Scientist: What makes this site hard to bind? The target is a DUF3299 domain-containing protein from Opitutae, possibly shown here as a single domain. Its surface mixes oily strand side chains with prolines, methionines, cysteines and polar loop backbone. A binder has to cover the oily parts without burying polar groups that are left unpartnered. The starting template is a 79-residue helical minibinder that faces the site with helices 1 and 3.
Target sequence: MKAPLSPSLRPLLLAGLLLAIATPGRTADEPAIAVGFERLASYEFTAPPDESKAKEADAQIPAAVRELDAKKVAVTGFMLPVKMEEGLVTEFLLVKDPMMCCYGVMPKVNEWVVVKMNGKGVAPLMDVPITFEGTLAVGQLYEGGYLTGLYLLKGDRRVETKG
Starting binder sequence: NREREREREREFQQLKEMLLKALRKFVKNNPEIDEEDEEALEEALDELEEMDDDNFFSAFYKLLIKIYYLIERKKAARQ

Computed backbone of the complex, before any changes:
């Protein structure tokens, strides 16, 4: 049994050496703020009827949530793929509750974070909580005139899920 | 390697089936979705089911958003 599984273990190499190589360049930086849906989904949000009314809806986002804008955060949730490139997920949602997959329950727009990976995509991981670090943008996101989210994470990397 | 690629493909197909089943159930059982809307959404779900992997997840996400808006407009109209 080859425990290292070296060719398929690039993530495990990271896990095995994380403190030594990950620390020098990044720990001189700010630590990521741990952010959960208890904060991101702590309020009611009513989507405007269309994008022309979006400005009026901005007031619904509490100041405590808006202050996360442009901050380095770590968000934990369940992956719902949105875009794939060469077998890797490059865009996905981190959802609060995977019940959509199991019971057909529709999440609310403040119960997911849209993640767009800055670099190479990631292997899909379903049915387990995963955590992604990156820069968070707080604000209404529109595509084709429809509100698609309130949170965009420019994802830098997957990190260990605490808890 | 070919075995790993086939395993990934099977996992994606299982996920597609699970998501479609979940969304069809939601559409059928949601009281905010009337008969006309249900019929239109079932047609969209049929089209989605026929999509290849490259287009499926993006289309599924967009359909979720449209359903979300449909439901929110119905709630607003009742109030």
């Amino acid at each position: 049994m080859k425990a290292p599984l070296s060719p398929s273990l690039r993530p495990l190499l990271l896990a095995g050496l994380l403190l030594a190589i990950a620390t020098p360049g990044r720990t001189a930086d700010e630590p990521a703020i741990a952010v959960g849906f208890e904060r991101l989904a702590s309020y009611e949000f009513t989507a405007p009827p269309d994008e022309s009314k979006a400005k009026e809806a901005d007031a619904q986002i509490p100041a405590a949530v808006r202050e996360l804008d442009a901050k380095k955060v770590a968000v934990t949730g369940f992956m719902l793929p949105v875009k794939m490139e060469e077998g890797l997920v490059t865009e996905f949602l981190l959802v609060k509750d995977p019940m959509m997959c199991c019971y057909g329950v529709m999440p609310k727009v403040n119960e997911w974070v849209v993640v767009k990976m800055n670099g190479k995509g990631v292997a899909p991981l379903m049915d387990v909580p995963i955590t992604f670090e990156g820069t968070l943008a707080v604000g209404q996101l529109y595509e084709g005139g429809y509100l698609t989210g309130l949170y965009l994470l420019k994802g830098d990397r997957r990190v260990e899920t605490k808890g | 390697n070919r075995e790993r690629e086939r395993e990934r493909e099977r996992e994606f197909q299982q996920l597609k089936e699970m998501l479609l089943k979940a969304l069809r159930k939601f559409v059928k059982n949601n009281p905010e979705i009337d008969e006309e809307d249900e019929e239109a959404l079932e047609e969209a779900l049929d089209e989605l089911e026929e999509m290849d992997d490259d287009n499926f997840f993006s289309a599924f996400y967009k359909l979720l958003i449209k359903i979300y808006y449909l439901i929110e407009r119905k709630k607003a109209a009742r109030q």

Colleague: Everything we can say about it comes from computation: the structures are predicted, and candidates are ranked by scoring the modelled interface, not by measuring binding.

Scientist: The first candidate carries F57S + K62S, both on helix 3. How does it fare?

Colleague: It ranks worse, so the template stays. In the template, binder Phe57 covers the target's Pro81 and Val82, while binder Lys62 forms a salt bridge with target Glu143. The candidate's predicted placement is too uncertain to read new contacts. Serine is small and uncharged, so it probably cannot replace either the ring or the charge, but the pair doesn't show which loss matters.

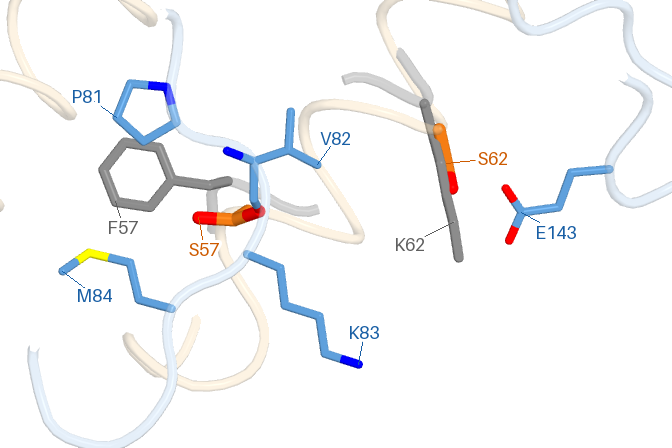
F57S + K62S in close-up, with the old side chains gray, the new ones orange and target residues including Pro81, Val82 and Glu143 blue. These views use one predicted model apiece and draw its polar contacts as dashes; the text counts only contacts that most of the models share.

Scientist: Next is A22Y + Y61L, one substitution on helix 1 and one on helix 3.

Colleague: Predicted affinity falls, and the template is kept. Binder Ala22 sits against target Cys101. Binder Tyr61 lies on Val82, Leu93 and Thr148, and its side chain hydrogen-bonds to the backbone of Thr148. Again, the new pose is not reliable enough to interpret. Tyrosine may be too bulky at 22, and leucine cannot make the hydrogen bond at 61; the two effects remain entangled.

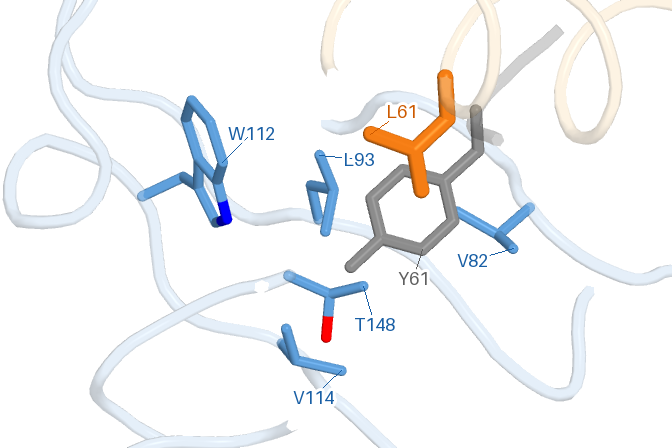
Y61L in close-up, with target residues including Val82, Leu93 and Thr148.

Scientist: What about K62V + I67V, both on helix 3?

Colleague: This candidate draws level with the template, which stays in place. Val62 gives up the salt bridge to target Glu143 and finds no lasting partner. Val67 still rests on target Met106, as Ile67 does. Elsewhere, binder Tyr61 loses Thr148 and Tyr69 loses Ala47. Valine is oily like isoleucine, which probably explains the easy swap at 67, and the salt bridge does not look essential here.

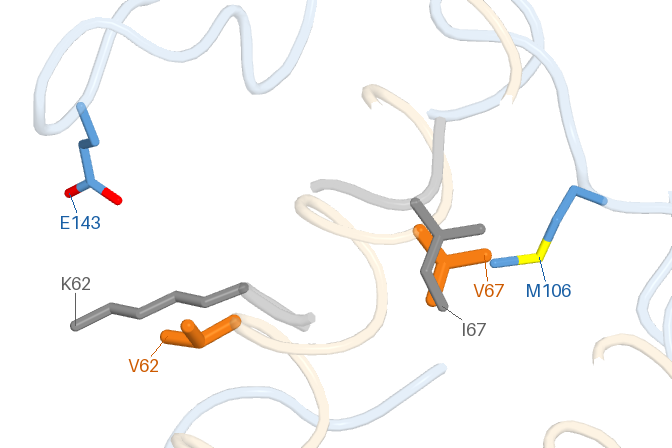
I67V + K62V in close-up, with target residues Met106 and Glu143.

Scientist: Now a single substitution on helix 1, A22G.

Colleague: It outperforms the template in silico and becomes the new template. The contact between Ala22 and target Cys101 disappears, leaving Gly22 only marginally close to Met100 and Gly104. Binder Tyr69 also loses Ala47. Since contacts are lost, they don't account for the gain. One inference is that removing even a methyl group eases a tight spot.

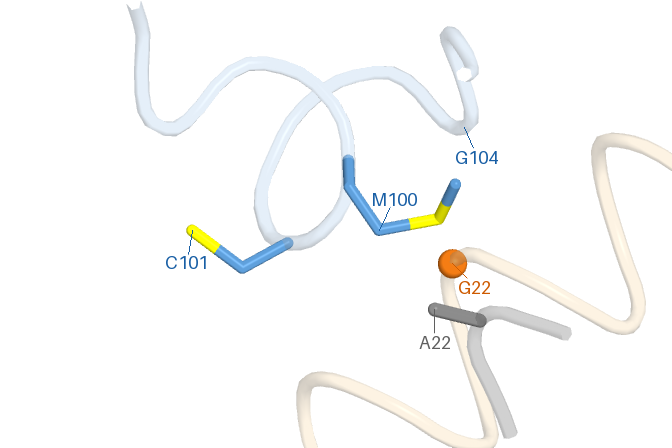
A22G in close-up, with target residues Met100, Cys101 and Gly104.

Scientist: And G22N, at the same position?

Colleague: Predicted affinity drops, so Gly22 remains. Asn22 actually touches more of the target, lying against Cys101 and Cys102. More contact is not better here. Like alanine and tyrosine, asparagine is larger than glycine, which fits the idea that this position has little room.

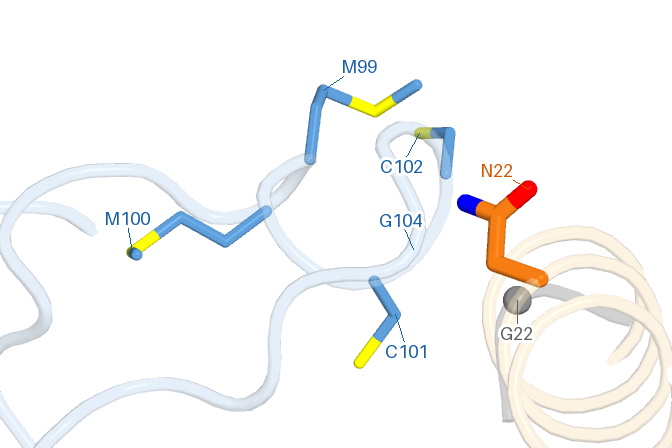
G22N in close-up, with target residues including Met100, Cys101, Cys102 and Gly104.

Scientist: Then L15F + K25I, both on helix 1.

Colleague: There is no real change in rank, and the template holds. Leu15 covers target Pro81 and Met126; Phe15 keeps Met126 but trades Pro81 for Leu80. At 25, lysine is only loosely near Tyr103, and isoleucine is just as loosely near Cys102 and Gly104. Position 15 apparently accepts another oily side chain, with one contact exchanged for another.

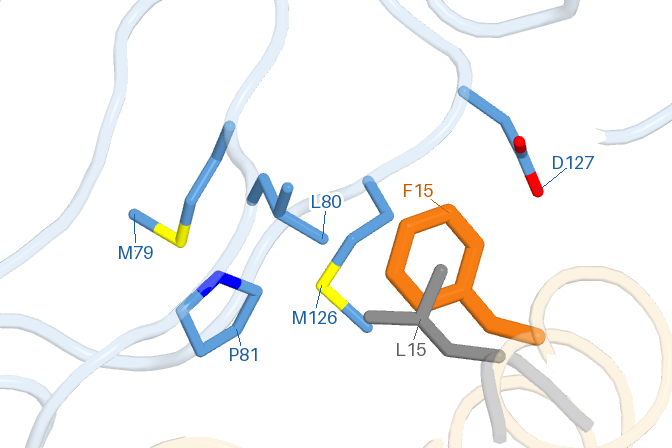
L15F in close-up, with target residues including Leu80, Pro81 and Met126.

Scientist: The next candidate has L15M + L64F, on helices 1 and 3.

Colleague: It ranks far better and takes over as the template. Met15 keeps Pro81 and Met126 and adds target Pro124 and Leu125. On helix 3, Leu64 touches only Met106, whereas Phe64 reaches Met100, Met106, Pro107 and Trp112. Binder Met18 also gains Met126, and Lys25 gains Gly104. Larger oily side chains probably cover this surface more fully, but the pair doesn't tell us how to divide the credit.

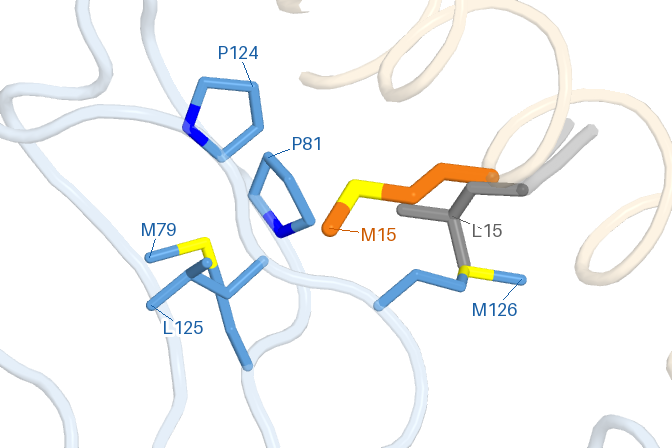
L15M in close-up, with target residues including Pro81, Pro124, Leu125 and Met126.

Scientist: How about R8S + L19V, both on helix 1?

Colleague: This one underperforms in silico, and the template survives. Arg8 lies along target Leu88, Ala123 and Pro124, while Ser8 is merely near Gly87. Leu19 covers Leu80; Val19 has only weak proximity to Leu80 and Met126. Binder Phe12 loses Val89 as well. Both new side chains are shorter, a likely reason for the thinner contact, though either could be the main culprit.

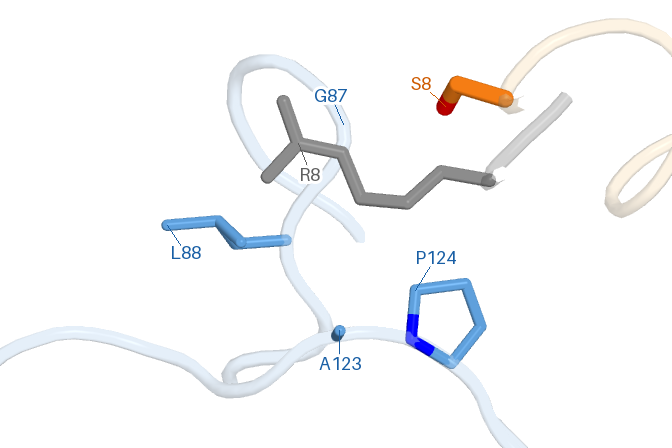
R8S in close-up, with target residues Gly87, Leu88, Ala123 and Pro124.

Scientist: F12L + M18A trims two more side chains on helix 1. What happens?

Colleague: Predicted affinity is essentially unchanged, so the template stays. Phe12 spans target Met84, Gly87, Val89 and Pro124; Leu12 retains Met84 and Pro124. Met18 packs against Cys101 and Met126, but Ala18 is left only loosely near Met126. The predictions tolerate this lost contact, and the contacts don't say why.

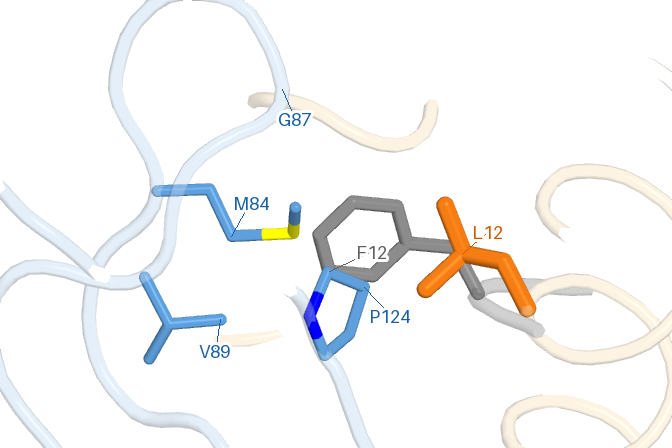
F12L in close-up, with target residues Met84, Gly87, Val89 and Pro124.

Scientist: Next comes D54E + Y69N, both on helix 3.

Colleague: It ranks better and becomes the template. Asn69 still sits on target Tyr146, and its side chain still hydrogen-bonds to the backbone of Leu147, but it gives up Tyr69's packing on Leu147. Glu54 is loosely near Met84, Glu85 and Glu86, where Asp54 is near Met84 alone. Binder Tyr68 gains Trp112, while Phe12 loses Gly87 and Val89 and Met15 loses Pro124. That mixed balance doesn't explain the improvement. It does show that a small polar side chain can keep the hydrogen bond at 69.

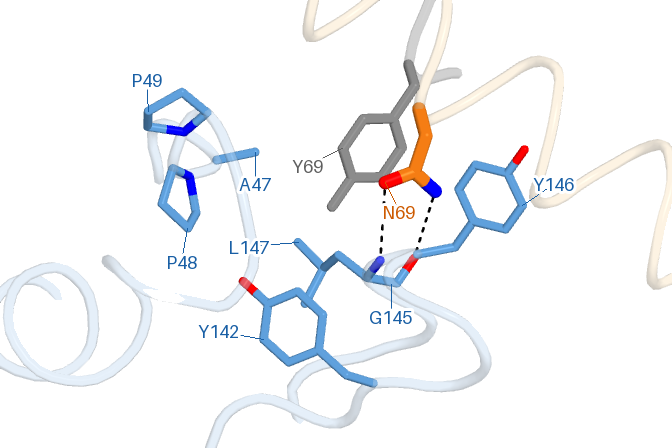
Y69N in close-up, with target residues including Ala47, Tyr146 and Leu147.

Scientist: K74R is a single substitution further along helix 3. Does it matter?

Colleague: Hardly: the candidate ranks level with the template, which is retained. Neither Lys74 nor Arg74 has a steady contact with the target. Both are positively charged, so a neutral result is unsurprising.

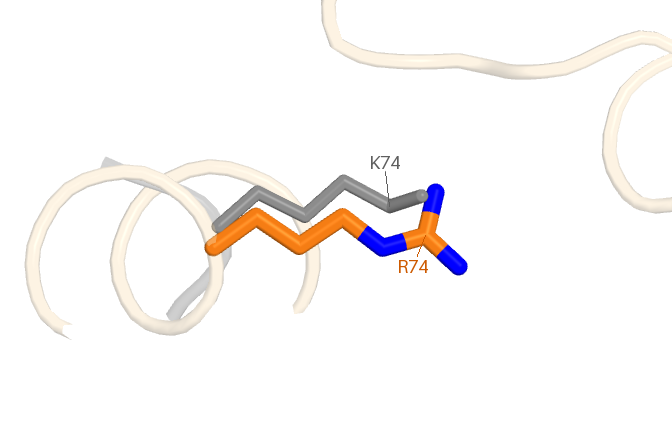
K74R in close-up, with no target residue near enough to be drawn.

Scientist: Then Q14K + S58K, adding a lysine to each of helices 1 and 3.

Colleague: Predicted affinity rises, and this candidate becomes the template. At the changed positions the contacts look the same: residue 14 still packs on target Met126, and residue 58 still pairs backbone to backbone with Val82, a hydrogen bond that doesn't use the side chain. Nearby, binder Arg8 gains Leu88, and Glu11 gains Pro124 and Leu125. The new lysines' own contacts don't explain the gain, and neither lysine can be credited alone.

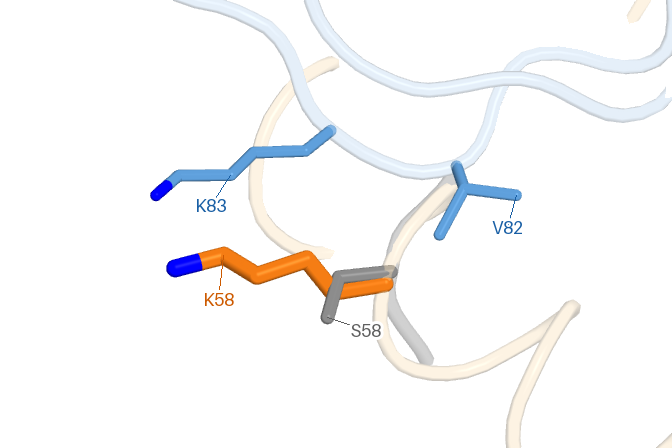
S58K in close-up, with target residues Val82 and Lys83.

Scientist: What does F12L + K62E do, on helices 1 and 3?

Colleague: It stays on a par with the template, so nothing is carried forward. Phe12 touches target Met84, Gly87, Val89 and Pro124, and Leu12 keeps only Met84 and Pro124. Residue 62 has no steady partner as either lysine or glutamate. Binder Glu54 gains Met84 and a side-chain hydrogen bond to the backbone of Glu86, while Arg8 loses Leu88 and Pro124, and Glu11 loses Pro124. These gains and losses may offset one another.

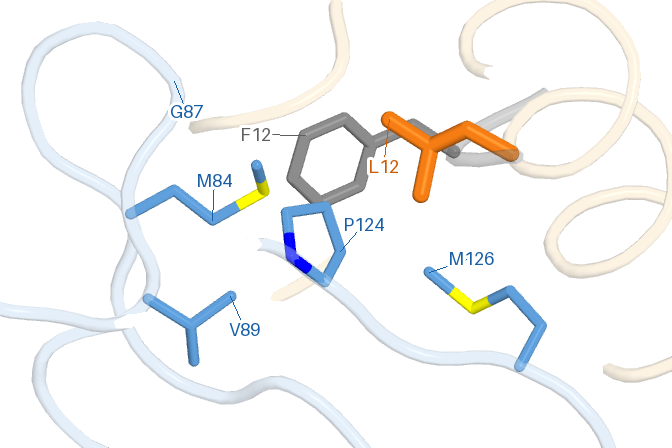
F12L in close-up, from the candidate with F12L + K62E, with target residues including Met84, Gly87, Val89 and Pro124.

Scientist: And F12L by itself?

Colleague: Again, no meaningful shift, and Phe12 stays in the template. Leu12 holds target Met84 and Pro124 and picks up Met126, but loses Gly87 and Val89. Binder Glu54 gains Met84; Arg8 loses Leu88, and Glu11 loses Pro124 and Leu125. Leucine is smaller than phenylalanine but still oily, which is probably enough at this position.

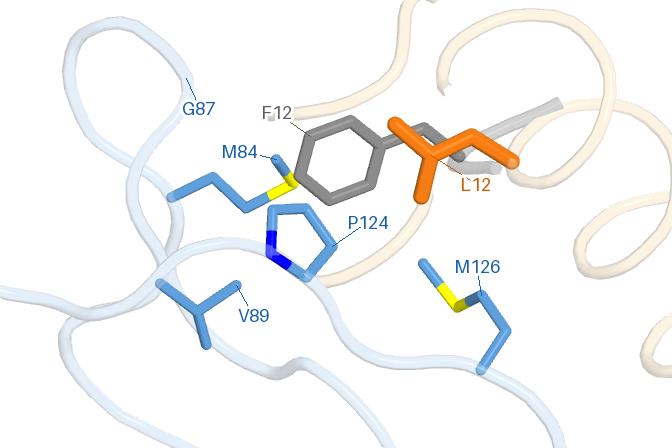
F12L alone in close-up, with target residues including Met84, Pro124 and Met126.

Scientist: K25L replaces a charge with an oily side chain on helix 1. What is the effect?

Colleague: Its rank is much the same, and the template is unchanged. Lys25 packs against target Tyr103 and Gly104, whereas Leu25 is only marginally close to them. The loss of contact and charge carries no visible penalty, so this position seems to contribute little.

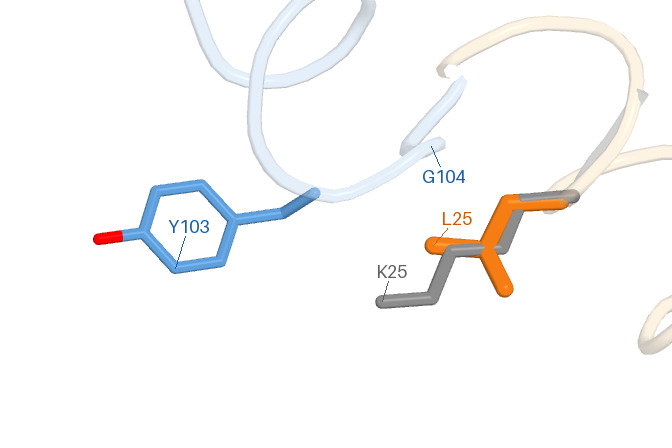
K25L in close-up, with target residues Tyr103 and Gly104.

Scientist: Now E11S + E72M, on helices 1 and 3.

Colleague: The candidate ranks worse, leaving the template in place. Glu11 packs on target Pro124, Leu125 and Met126, and its side chain hydrogen-bonds to the backbone of Met126. Ser11 is only loosely near Met126 and Asp127. Met72 still touches Ala47, as Glu72 does. Binder Met18 gains Cys102, but Arg8 loses Leu88, Phe12 loses Val89 and Lys14 loses Met126. Serine's short side chain is the likelier problem, though the pair doesn't prove it.

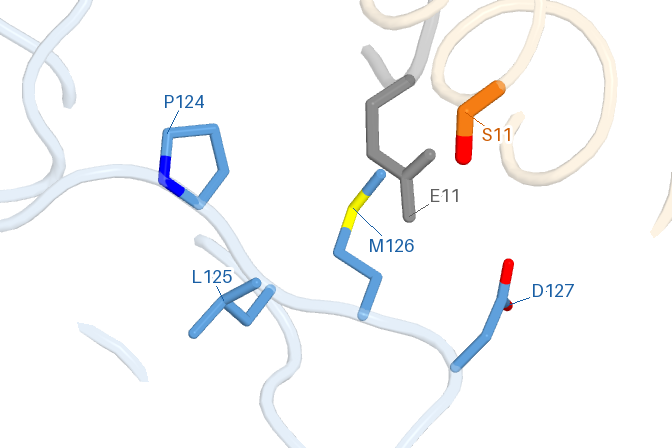
E11S in close-up, with target residues Pro124, Leu125, Met126 and Asp127.

Scientist: What if position 11 becomes a tyrosine instead, E11Y?

Colleague: That comes out even with the template, which remains. Tyr11 hydrogen-bonds through its side chain to the backbone of target Met126 and Asp127 and to the side chain of Asp127, which it also packs against. It gives up the packing on Pro124, Leu125 and Met126. Binder Glu54 gains Met84 and Phe57 gains Met126, while Arg8 loses Leu88 and Pro124 and Phe12 loses Gly87. Tyrosine is large and polar enough to keep the hydrogen bond to Met126, which may be why it holds its own.

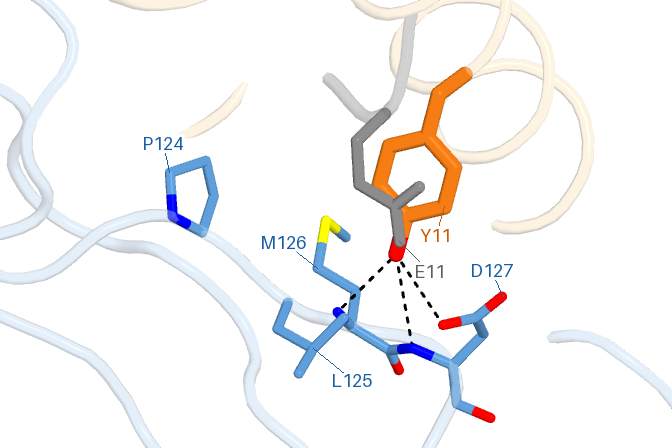
E11Y in close-up, with target residues Pro124, Leu125, Met126 and Asp127.

Scientist: And Y61H + R78A, both on helix 3?

Colleague: No clear change here either, so the template stands. His61 keeps target Val82 and Leu93, the same contacts as Tyr61. Residue 78 has no steady contact before or after. Histidine is also aromatic, which plausibly lets it stand in for tyrosine.

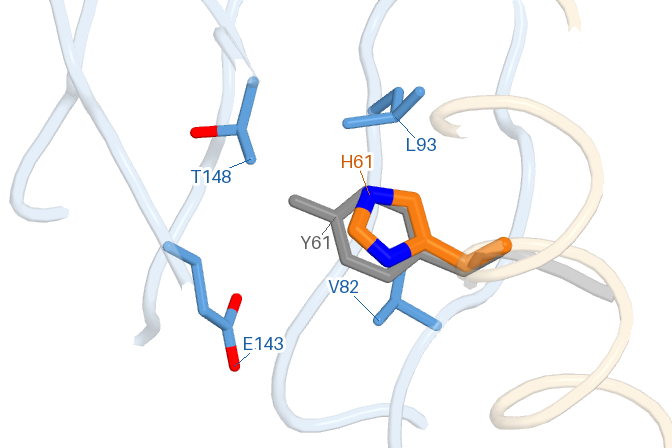
Y61H in close-up, with target residues including Val82, Leu93 and Thr148.

Scientist: So which design finishes on top?

Colleague: The candidate that introduced Q14K + S58K. Relative to the start it also carries L15M, A22G, D54E, L64F and Y69N. It ranks far better than the starting design, and its predicted interface is confident.
Final binder sequence: NREREREREREFQKMKEMLLKGLRKFVKNNPEIDEEDEEALEEALDELEEMDDENFFKAFYKLFIKIYNLIERKKAARQ

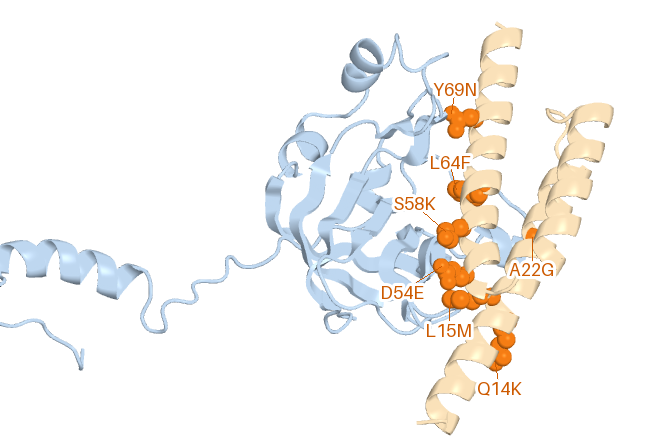
The whole final complex, with the target pale blue, the binder pale orange and the side chains that differ from the start shown as orange spheres.

Scientist: What does this target want from a binder, then?

Colleague: The predictions favor oily side chains at the center of both helices. Met15 covers target Pro81 and the Pro124 to Met126 stretch, while Phe64 covers Met106, Pro107 and Trp112; they arrive together with the largest gain. Position 12 needs something oily, and phenylalanine and leucine serve equally well. Position 61 accepts tyrosine or histidine. Keeping Phe57, Arg8 and Leu19 looks prudent, although their replacements are only tested in pairs.

Scientist: And the polar positions?

Colleague: They do best where they meet exposed target backbone. At 69, a side chain that hydrogen-bonds to Leu147 is favored, and asparagine suffices. At 11, glutamate or tyrosine can reach the backbone of Met126; serine appears in a worse candidate, alongside another substitution. Lysines at 14 and 58 are favored as a pair, for reasons the contacts leave open.

Scientist: What should a designer avoid?

Colleague: Bulk at position 22, above all. Glycine outranks alanine there, asparagine ranks below glycine, and tyrosine appears in a losing pair. Avoid counting contacts as if each one helped, too: asparagine at 22 adds some and still ranks worse. Little effort is needed at 25, 62 or 74, where the substitutions tried leave the predicted rank about level, apart from K62S, which is paired with the loss of Phe57.